# Residue by Residue: A Nanobody on a Bacterial DUF3368 Domain-Containing Protein

The target is a DUF3368 domain-containing protein from Bacteria.

Target sequence: MIISNATPLIAFAKINQLSLLRQIVGELTIPDAVAKEISDYTHNKTGFIDLEQETWINRQAITAKEQLALLLPSLDRGEAEVITLALEEKAKLVLIDELTGRKVAESLNLNVFGSVGILIKAKQLGEIEEVKPFLDAMLKQGIYFSQRFIDAVIQLMGEA

Starting nanobody, the first baseline: QVQLVESGGGLVQAGGSLRLSCAASGFTFRTYSIHWYRQAPGKEREWVAAIVIIFDITHYADSVKGRFTISRDNAKNTVYLQMNSLKPEDTAVYYCNVFNVLTLGGEFDYWGQGTQVTVSS

This is the structural model for those sequences.
């Protein structure tokens, strides 16, 4: 089971690459708070996701409300529910882009990727030739990357 | 607090070997990239090698390829740079850098203080 926060889903939707995300992960599960964040994202914006059409994205509620309450002081609700659900289900992987959520998940021994981690995996699997064009597409959609970050990814992936 | 400490530098004869260590504390580096950079006197800092630990992806600058090897010990939260067949032009301060290349948000870009490598001819 792979559980995702909203930010990675929206990032791939903004570049019209939900099909690539599906190809790498197969299926995703999102908790109720993440489903709400996605539904509240207006349908007239780039990055809109119609969850009824995306049948590979499953919705599942958390049950451990006491565990959720312990996380809420440090995390937003979406992140807290992702981590709670991942612990309940012994998830294979969580998708979290935010630094605080990532650090908490790692401290709980969860496997954590973010959006660029999926792109790196896609190249490793041969599903894409280069990561750089996808970073460029994300930049065009208003997703910020420093030049330092772009240079580091390009060097690491041998795409200089 | 996030900290990177390089060690293992020193003086070595040309053709010799050294192993540098980068010990990380304050975070678990498994899902980050670790980079080695170097800076010779009067020159700009140059990229040497990197690893994405969770994917076991490594890449090397052409100037060191075949001579340098990056490895890790996840239990010790430590990355190594094995430097073989050292040349005088490898003389530099070597820096470890941890960088967050797997996500969109938040800066996670920390540097160690560096360790001196001197290769005599």
């Amino acid at each position: 089971m792979i559980i995702s926060n909203a930010t990675p889903l929206i990032a791939f939707a903004k570049i019209n690459q939900l099909s690539l995300l599906r190809q790498i992960v197969g299926e995703l599960t999102i908790p109720d708070a993440v489903a709400k964040e996605i539904s509240d994202y207006t349908h007239n914006k780039t990055g809109f996701i119609d969850l009824e059409q995306e049948t590979w994205i499953n919705r599942q509620a958390i049950t451990a409300k006491e565990q959720l309450a312990l996380l809420l002081p440090s995390l937003d609700r979406g992140e807290a529910e992702v981590i709670t659900l991942a612990l309940e289900e012994k998830a294979k992987l969580v998708l979290i882009d935010e630094l605080t959520g990532r650090k908490v998940a790692e401290s709980l021994n969860l496997n954590v990727f973010g959006s660029v981690g999926i792109l790196i995996k896609a190249k490793q699997l041969g599903e894409i030739e280069e990561v750089k064009p996808f970073l460029d597409a994300m930049l065009k959609q208003g997703i910020y990357f420093s030049q330092r970050f772009i240079d580091a990814v390009i060097q690491l992936m041998g795409e200089a | 607090q996030v900290q990177l400490v390089e060690s293992g530098g020193g003086l070595v004869q040309a053709g010799g070997s050294l192993r540098l260590s980068c010990a990380a504390s304050g975070f678990t580096f498994r899902t980050y990239s670790i980079h080695w950079y170097r800076q010779a006197p009067g020159k700009e800092r140059e990229w040497v090698a990197a690893i994405v630990i969770i994917f076991d992806i490594t890449h090397y600058a052409d100037s060191v390829k075949g001579r340098f090897t990056i490895s890790r010990d996840n239990a010790k939260n430590t990355v190594y740079l094995q430097m073989n067949s050292l040349k005088p032009e490898d003389t530099a301060v070597y820096y470890c850098n941890v960088f967050n290349v797997l996500t969109l948000g938040g800066e996670f870009d920390y540097w160690g203080q560096g360790t001196q490598v001197t290769v005599s001819s």

No binding was measured here: the structures and the effects on binding are all computed by a model. Residues are numbered sequentially along each chain as shown.

## CDR2 and the Tip of CDR3

The first candidate carries Phe55Leu/Asn100Phe/Glu107Gly. Following these mutations, the binder–target complex shows improved predicted binding, and the candidate becomes the new baseline. In CDR2, Phe55 lies against the target's Phe113, Gly117, Ile120 and Lys121; Leu55 keeps Phe113 and Ile120, along with the backbone hydrogen bond to Gln124. In CDR3, Asn100 has no notable contact beyond grazing Arg102 and Phe149, whereas Phe100 rests on Arg102. Glu107 only grazes Leu99, and Gly107 touches nothing steadily. The broad face of Phe100 may help, but the three changes are not separated.

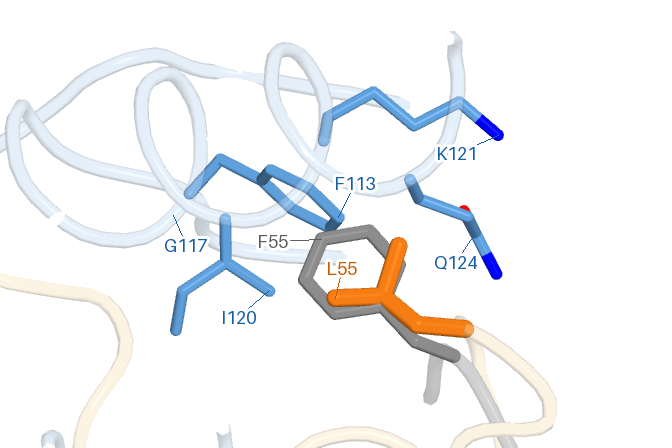
Phe55Leu in close-up, with the old side chain gray, the new one orange, and the target's Phe113, Gly117, Ile120, Lys121 and Gln124 blue. Dashes in these pictures mark polar contacts in a single prediction; some don't hold up in repeat predictions, and the text doesn't count them.

For the Arg30Leu/Thr103Gln variant, binding to the target probably deteriorates, and severely; the baseline stands. In the baseline, CDR1 residue Arg30 hydrogen-bonds to the target's Asn111, and CDR3 residue Thr103 sits against Asp97 and Gly114. The model cannot place this variant reliably, so its new contacts are unknown. Leu30 cannot replace the polar contact of Arg30, and the longer Gln103 may fit poorly, but either could be responsible.

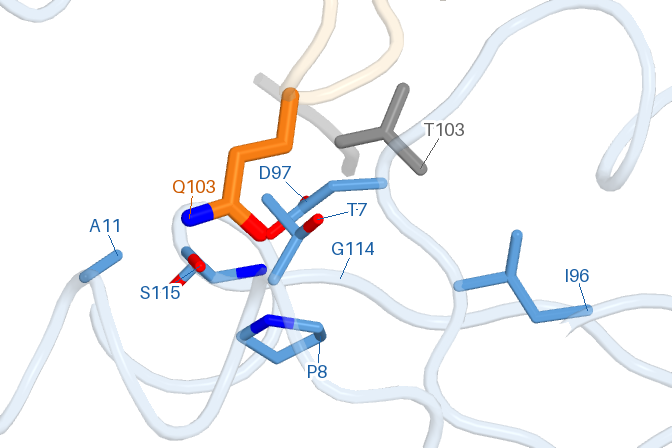
Thr103Gln, laid onto the earlier design's pose, near the target's Thr7, Pro8, Ala11, Ile96, Asp97, Gly114 and Ser115.

Next to be evaluated is Arg30Thr/Ile51Val/Leu104Ser. This binder is predicted to bind about as strongly as the baseline, which is kept. Thr30 loses the hydrogen bond to the target's Asn111, and Val51 grazes Leu156 just as Ile51 does. At the CDR3 tip, Leu104 covers Asp97, Ser115, Ile143 and Phe145 and makes a backbone hydrogen bond to Asp97; Ser104 keeps only Phe145. The neighboring Gly105 gains a backbone-to-backbone hydrogen bond with Asp97, which may offset part of the loss.

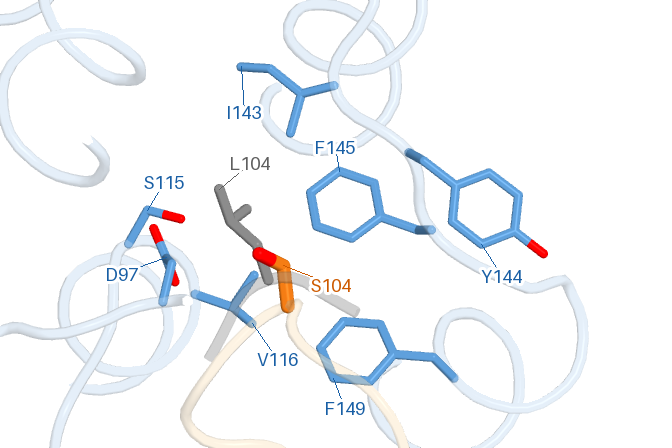
Leu104Ser near the target's Asp97, Ser115, Val116, Ile143, Tyr144, Phe145 and Phe149.

## CDR1 and the Middle of CDR3

Benchmarked against the baseline, the Thr31Arg/Phe100Asn variant is predicted to rank lower for binding, and it is set aside. In CDR1, Thr31 merely brushes the target's Glu106 and Val112. Arg31 does much more: it lies along Glu106 and Asn109, and hydrogen-bonds to Asn109 and to the backbone of Leu110. Meanwhile Asn100 gives up the firm contact that Phe100 has with Arg102. The smaller, polar Asn100 probably covers less of the target, a loss that the new Arg31 contacts do not appear to repay.

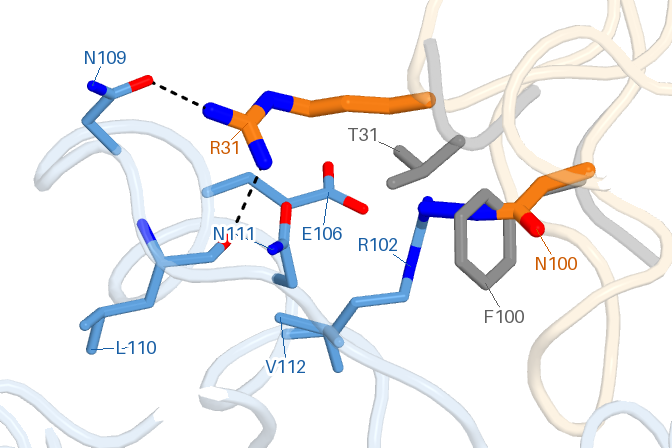
Thr31Arg and Phe100Asn near the target's Arg102, Glu106, Asn109, Leu110, Asn111 and Val112.

Arg30Lys/His59Tyr/Leu102Val may render the binder, relative to the baseline, far less potent at binding the target, so the baseline is unchanged. Before mutation, Arg30 bonds to the target's Asn111, and CDR2 residue His59 rests on Leu156 and Gly158. CDR3 residue Leu102 sits on Phe113 and Gly117, while its backbone pairs with the backbones of Gly114, Val116 and Gly117. No reliable placement emerges for the variant. Lys30 keeps the positive charge and Val102 stays nonpolar, so simple chemistry does not account for so large a drop.

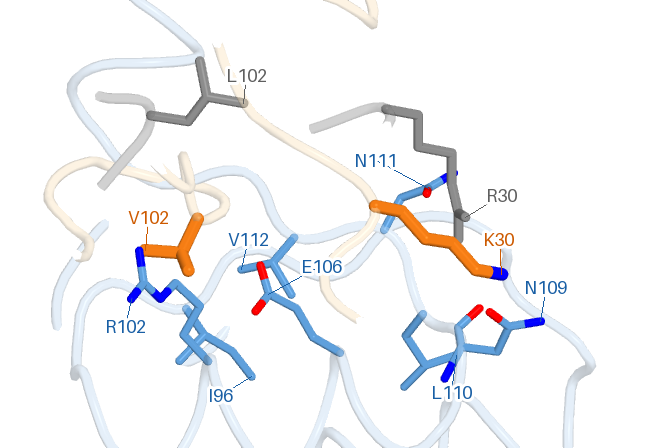
Leu102Val and Arg30Lys, laid onto the earlier design's pose, near the target's Ile96, Arg102, Glu106, Asn109, Leu110, Asn111 and Val112.

Phe100Asn/Leu102Arg/Leu104Ile yields a binder that, compared to the baseline, is predicted to grip the target far less firmly; it is not carried forward. All three positions face the target in the baseline: Phe100 on Arg102, Leu102 on Phe113 and Gly117, and Leu104 on Asp97, Ser115, Ile143 and Phe145. The variant's pose is too uncertain to read. A charged Arg102 in the binder is probably a poor substitute for leucine beside the target's Phe113, though the other two mutations may contribute.

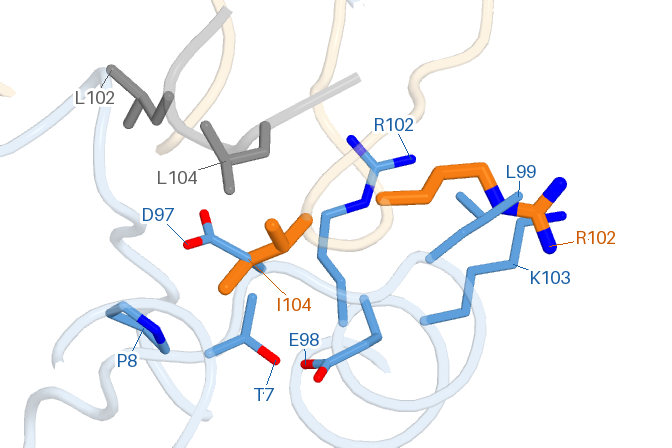
Leu104Ile and Leu102Arg, laid onto the earlier design's pose, near the target's Thr7, Pro8, Asp97, Glu98, Leu99, Arg102 and Lys103.

Following Thr28Ile/Leu102Gly, the binder–target complex shows severely impaired binding in the model, and the baseline remains. CDR1 residue Thr28 has no steady target contact to lose. Leu102, by contrast, contributes both its side chain, against the target's Phe113 and Gly117, and its backbone hydrogen bonds. The variant cannot be placed with confidence. Glycine has no side chain to cover Phe113, a likely part of the problem, although Ile28 is not ruled out.

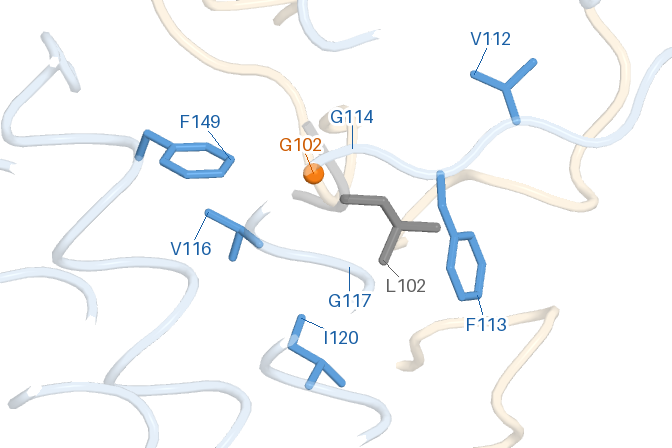
Leu102Gly near the target's Val112, Phe113, Gly114, Val116, Gly117, Ile120 and Phe149.

## The CDR2 Isoleucines and the Base of CDR3

For the Ile54Leu/Ile57Val variant, binding to the target probably deteriorates, and the baseline is retained. Both changes are conservative. Leu54 still covers the target's Phe113 but leaves Asn111, while Val57 holds on to Gln124 and Leu156 as Ile57 does. Away from the mutations, framework residue Tyr37 loses its hydrogen bond to Arg148. Small differences in side-chain shape may matter here, but the contacts explain the result only partly.

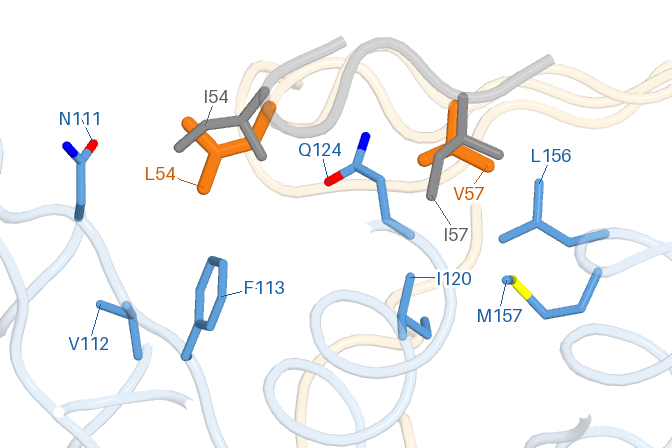
Ile57Val and Ile54Leu near the target's Asn111, Val112, Phe113, Ile120, Gln124, Leu156 and Met157.

The candidate evaluated next is Thr28Val/Phe99Met. This binder is predicted to bind much more strongly than the baseline and replaces it. Val28 now rests on the target's Glu106, where Thr28 had no steady contact. In CDR3, Phe99 lies on Arg148, Phe149 and Ala152; Met99 keeps the last two. Methionine remains large and nonpolar, which probably suits Phe149 and Ala152. Still, the listed contacts change too little to explain so large a gain, and the two mutations are not tested apart.

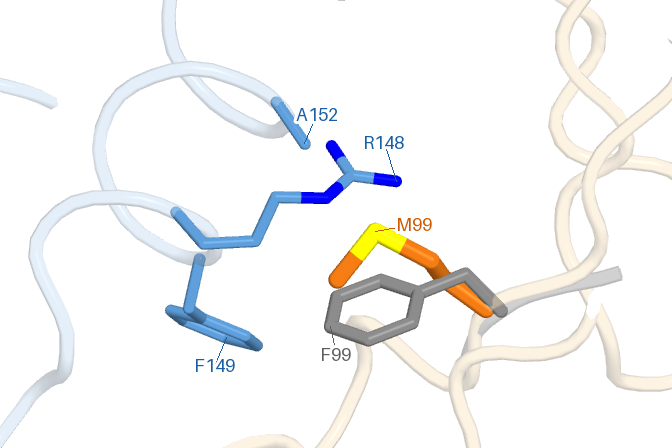
Phe99Met near the target's Arg148, Phe149 and Ala152.

## The Target's Arg102 and Arg148

Benchmarked against the new baseline, the Phe100Tyr/Gly106Leu variant is predicted to rank lower for binding and is dropped. Phe100 now lies on both Arg102 and Val112 of the target; Tyr100 keeps only Arg102. Gly106 grazes Arg102 and Phe149, while Leu106 has no steady contact. Elsewhere, CDR1 gains hydrogen bonds from Thr31 to Glu106 and from Tyr32 to Arg102. The more polar tyrosine may be less at home beside Val112, though Leu106 could also be at fault.

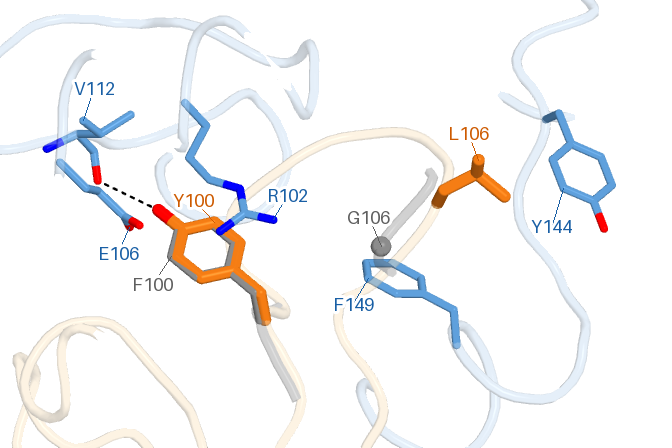
Phe100Tyr and Gly106Leu near the target's Arg102, Glu106, Val112, Tyr144 and Phe149.

Tyr32Trp/Phe100Ile may render the binder, relative to the baseline, far less potent at binding the target; the baseline holds. Trp32 retains the hydrogen bond to the target's Glu106 but no longer lies against that residue. Ile100 stays on Arg102 and adds Leu99, yet leaves Val112. Leu102, itself unmutated, loses its backbone pairing with Val116. Isoleucine lacks the flat aromatic ring of Phe100, which may weaken the fit on Arg102, but Trp32 is an equally open suspect.

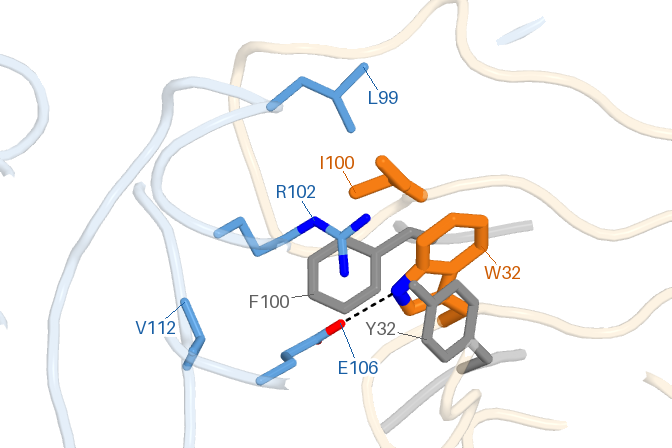
Phe100Ile and Tyr32Trp near the target's Leu99, Arg102, Glu106 and Val112.

Thr103Asp/Gly105Val/Asp109Phe yields a binder that, compared to the baseline, is predicted to grip the target far less firmly, so it goes no further. Asp103 stays against the target's Asp97 and forms a salt bridge with Arg102. Val105 moves onto Glu98. Asp109, which makes a salt bridge with Arg148, becomes Phe109, which merely rests on it. Tyr37 and Asn97 also lose their hydrogen bonds to Arg148. Removing the negative charge opposite Arg148 is a plausible cause, though not an isolated one.

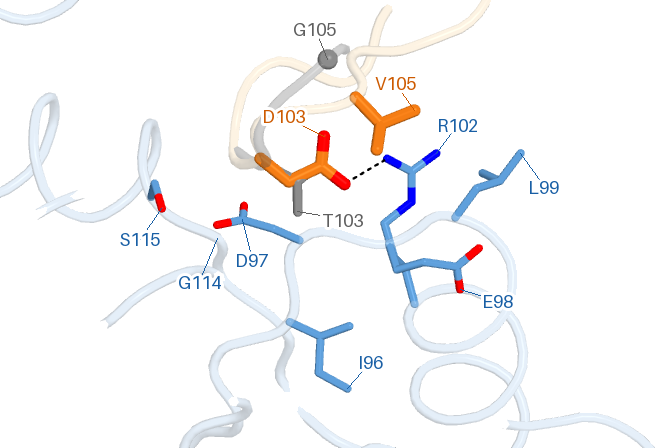
Thr103Asp and Gly105Val near the target's Ile96, Asp97, Glu98, Leu99, Arg102, Gly114 and Ser115.

Following Val52Leu/Phe108Asp, the binder–target complex shows improved predicted binding, and this candidate becomes the baseline. In CDR2, Leu52 rests on the target's Leu156, as Val52 does. In CDR3, Phe108 only grazes Arg102, whereas Asp108 forms salt bridges with Arg102 and Lys103. Tyr32 also gains a hydrogen bond to Arg102, and Tyr37 one to Gln155. A negative charge facing two positive residues is a likely benefit, although Leu52 may share in it.

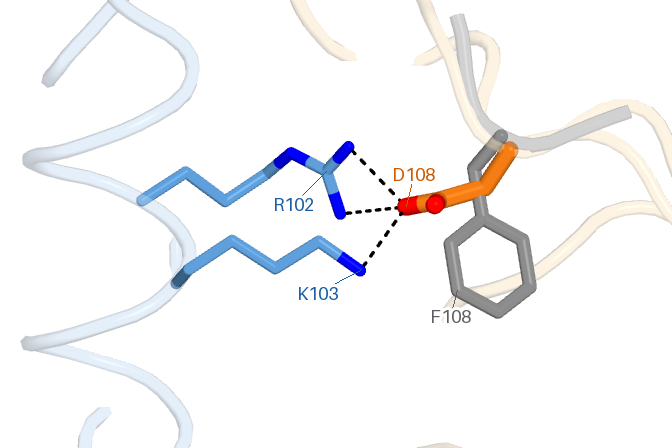
Phe108Asp near the target's Arg102 and Lys103.

## The Leu102 Site and Its Surroundings

For the Leu102Ala/Thr103Val variant, binding to the target probably deteriorates sharply, and the baseline stays in place. Ala102 keeps all three backbone partners and still touches the target's Phe113, but loses Gly117. Val103 remains against Asp97, as Thr103 does. Alanine's smaller side chain probably fills the site less well; the loss of polarity at Val103 may also count.

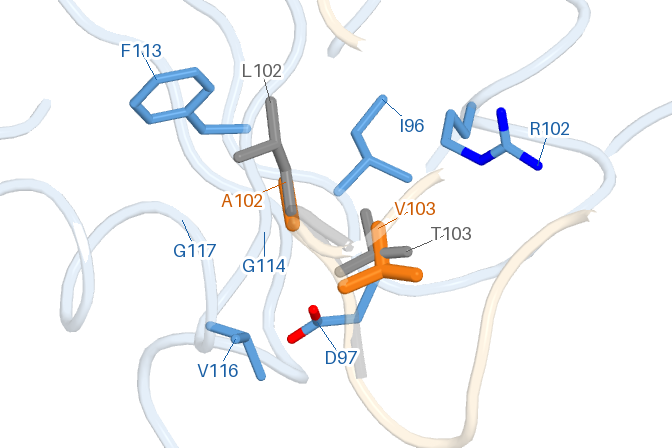
Leu102Ala and Thr103Val near the target's Ile96, Asp97, Arg102, Phe113, Gly114, Val116 and Gly117.

The next binder evaluated carries Ala50Trp/Val101Ile. It is predicted to bind far more weakly than the baseline and is rejected. On paper its contacts grow: Trp50 hydrogen-bonds to the backbone of the target's Leu156 and covers Leu156 and Met157, while Ile101 adds Ile120 and Leu156 to Phe149 and Val153. Yet Tyr37 loses its hydrogen bonds to Arg148 and Gln155. The added bulk may disturb neighboring contacts, a cost that a simple inventory would miss.

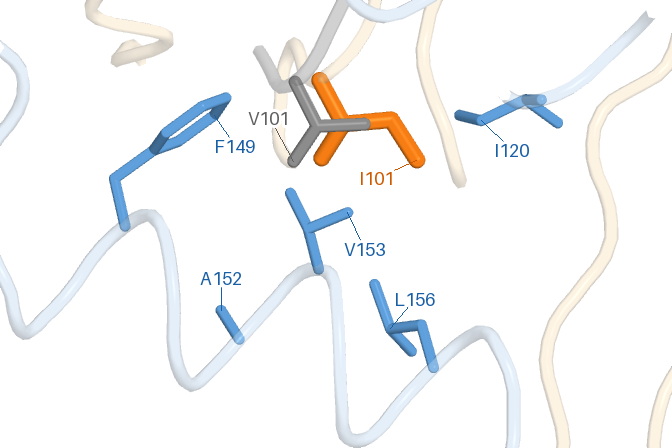
Val101Ile near the target's Ile120, Phe149, Ala152, Val153 and Leu156.

Benchmarked against the baseline, the Ile51Gly/Leu102Val/Gly105Ser variant is predicted to rank lower for binding, and the baseline is kept. Gly51 still grazes the target's Leu156. Val102 stays on Phe113 and Gly117 but loses its backbone pairing with Val116. Ser105 gains hydrogen bonds to Asp97 through both backbone and side chain, and touches Leu99. Tyr32 loses its bond to Arg102. The shorter Val102 may fill its site less fully, but the mutations cannot be told apart.

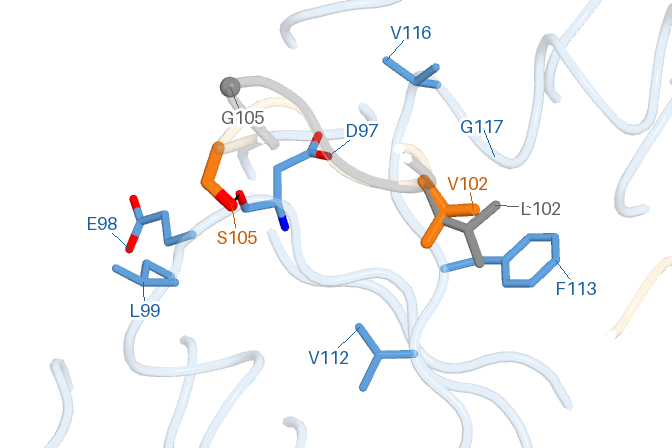
Leu102Val and Gly105Ser near the target's Asp97, Glu98, Leu99, Val112, Phe113, Val116 and Gly117.

Ser33Lys/Leu102Arg may render the binder, relative to the baseline, far less potent at binding the target, and the baseline is unchanged. CDR1 residue Ser33 only skims the target's Leu156, while Leu102 is fully engaged with Phe113 and Gly117. The model finds no dependable placement. Two positive charges replace a small and a nonpolar side chain at a largely nonpolar surface, a probable penalty that cannot be assigned to either one.

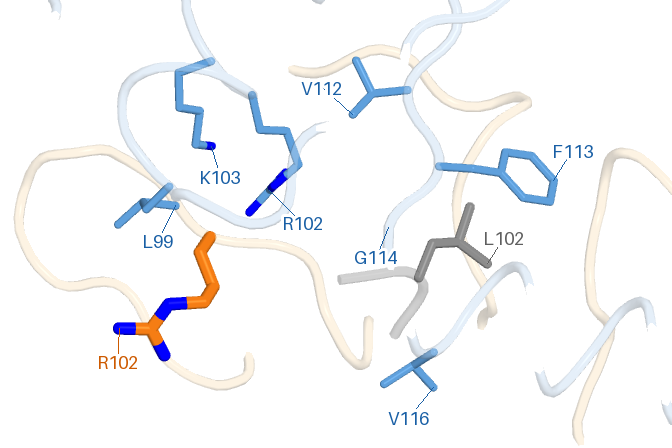
Leu102Arg, laid onto the earlier design's pose, near the target's Leu99, Arg102, Lys103, Val112, Phe113, Gly114 and Val116.

## The Assembled Interface

The best design is the Val52Leu/Phe108Asp candidate, which also carries the mutations kept earlier. It is predicted to bind far better than the starting nanobody.

Final sequence: QVQLVESGGGLVQAGGSLRLSCAASGFVFRTYSIHWYRQAPGKEREWVAAILIILDITHYADSVKGRFTISRDNAKNTVYLQMNSLKPEDTAVYYCNVMFVLTLGGGDDYWGQGTQVTVSS

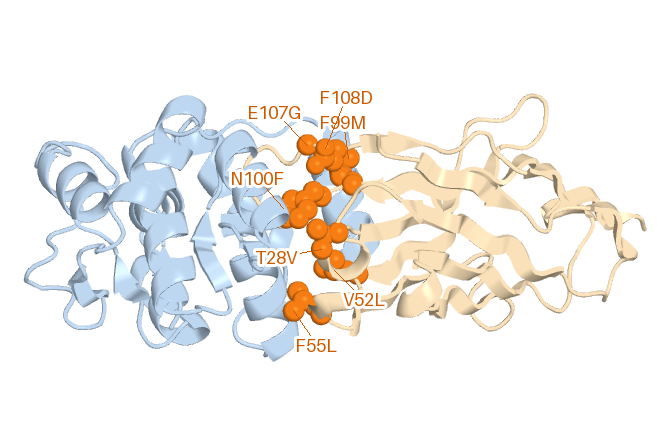
The whole final complex, with the target pale blue, the binder pale orange, and the side chains that differ from the start shown as orange spheres.

## What This Target Wants from a Binder

The predictions favor a nonpolar CDR3 center. Leucine at position 102 sits on the target's Phe113 and Gly117; every variant with valine, alanine, glycine or arginine there fares worse, though always alongside other mutations. Position 100 favors phenylalanine against Arg102: variants with asparagine, tyrosine or isoleucine all rank lower, again in combination. Methionine at 99 belongs to a strongly favored pair and faces Phe149 and Ala152.

Around this center, the predictions favor negative charge opposite the target's positive residues: Asp108 toward Arg102 and Lys103, and Asp109 toward Arg148. In CDR2, medium-sized nonpolar side chains suit the surface formed by Phe113, Ile120 and Leu156, with Leu52, Ile54, Leu55 and Ile57 in the best design.

Some positions remain unsettled. Arg30 is replaced in one variant that holds level and in two that fail, and Leu104 gives a similarly mixed picture. What the predictions advise against is charge at position 102, the loss of Asp109, and bulk added at positions 50 and 101 together. They also caution that more contacts do not guarantee a better binder.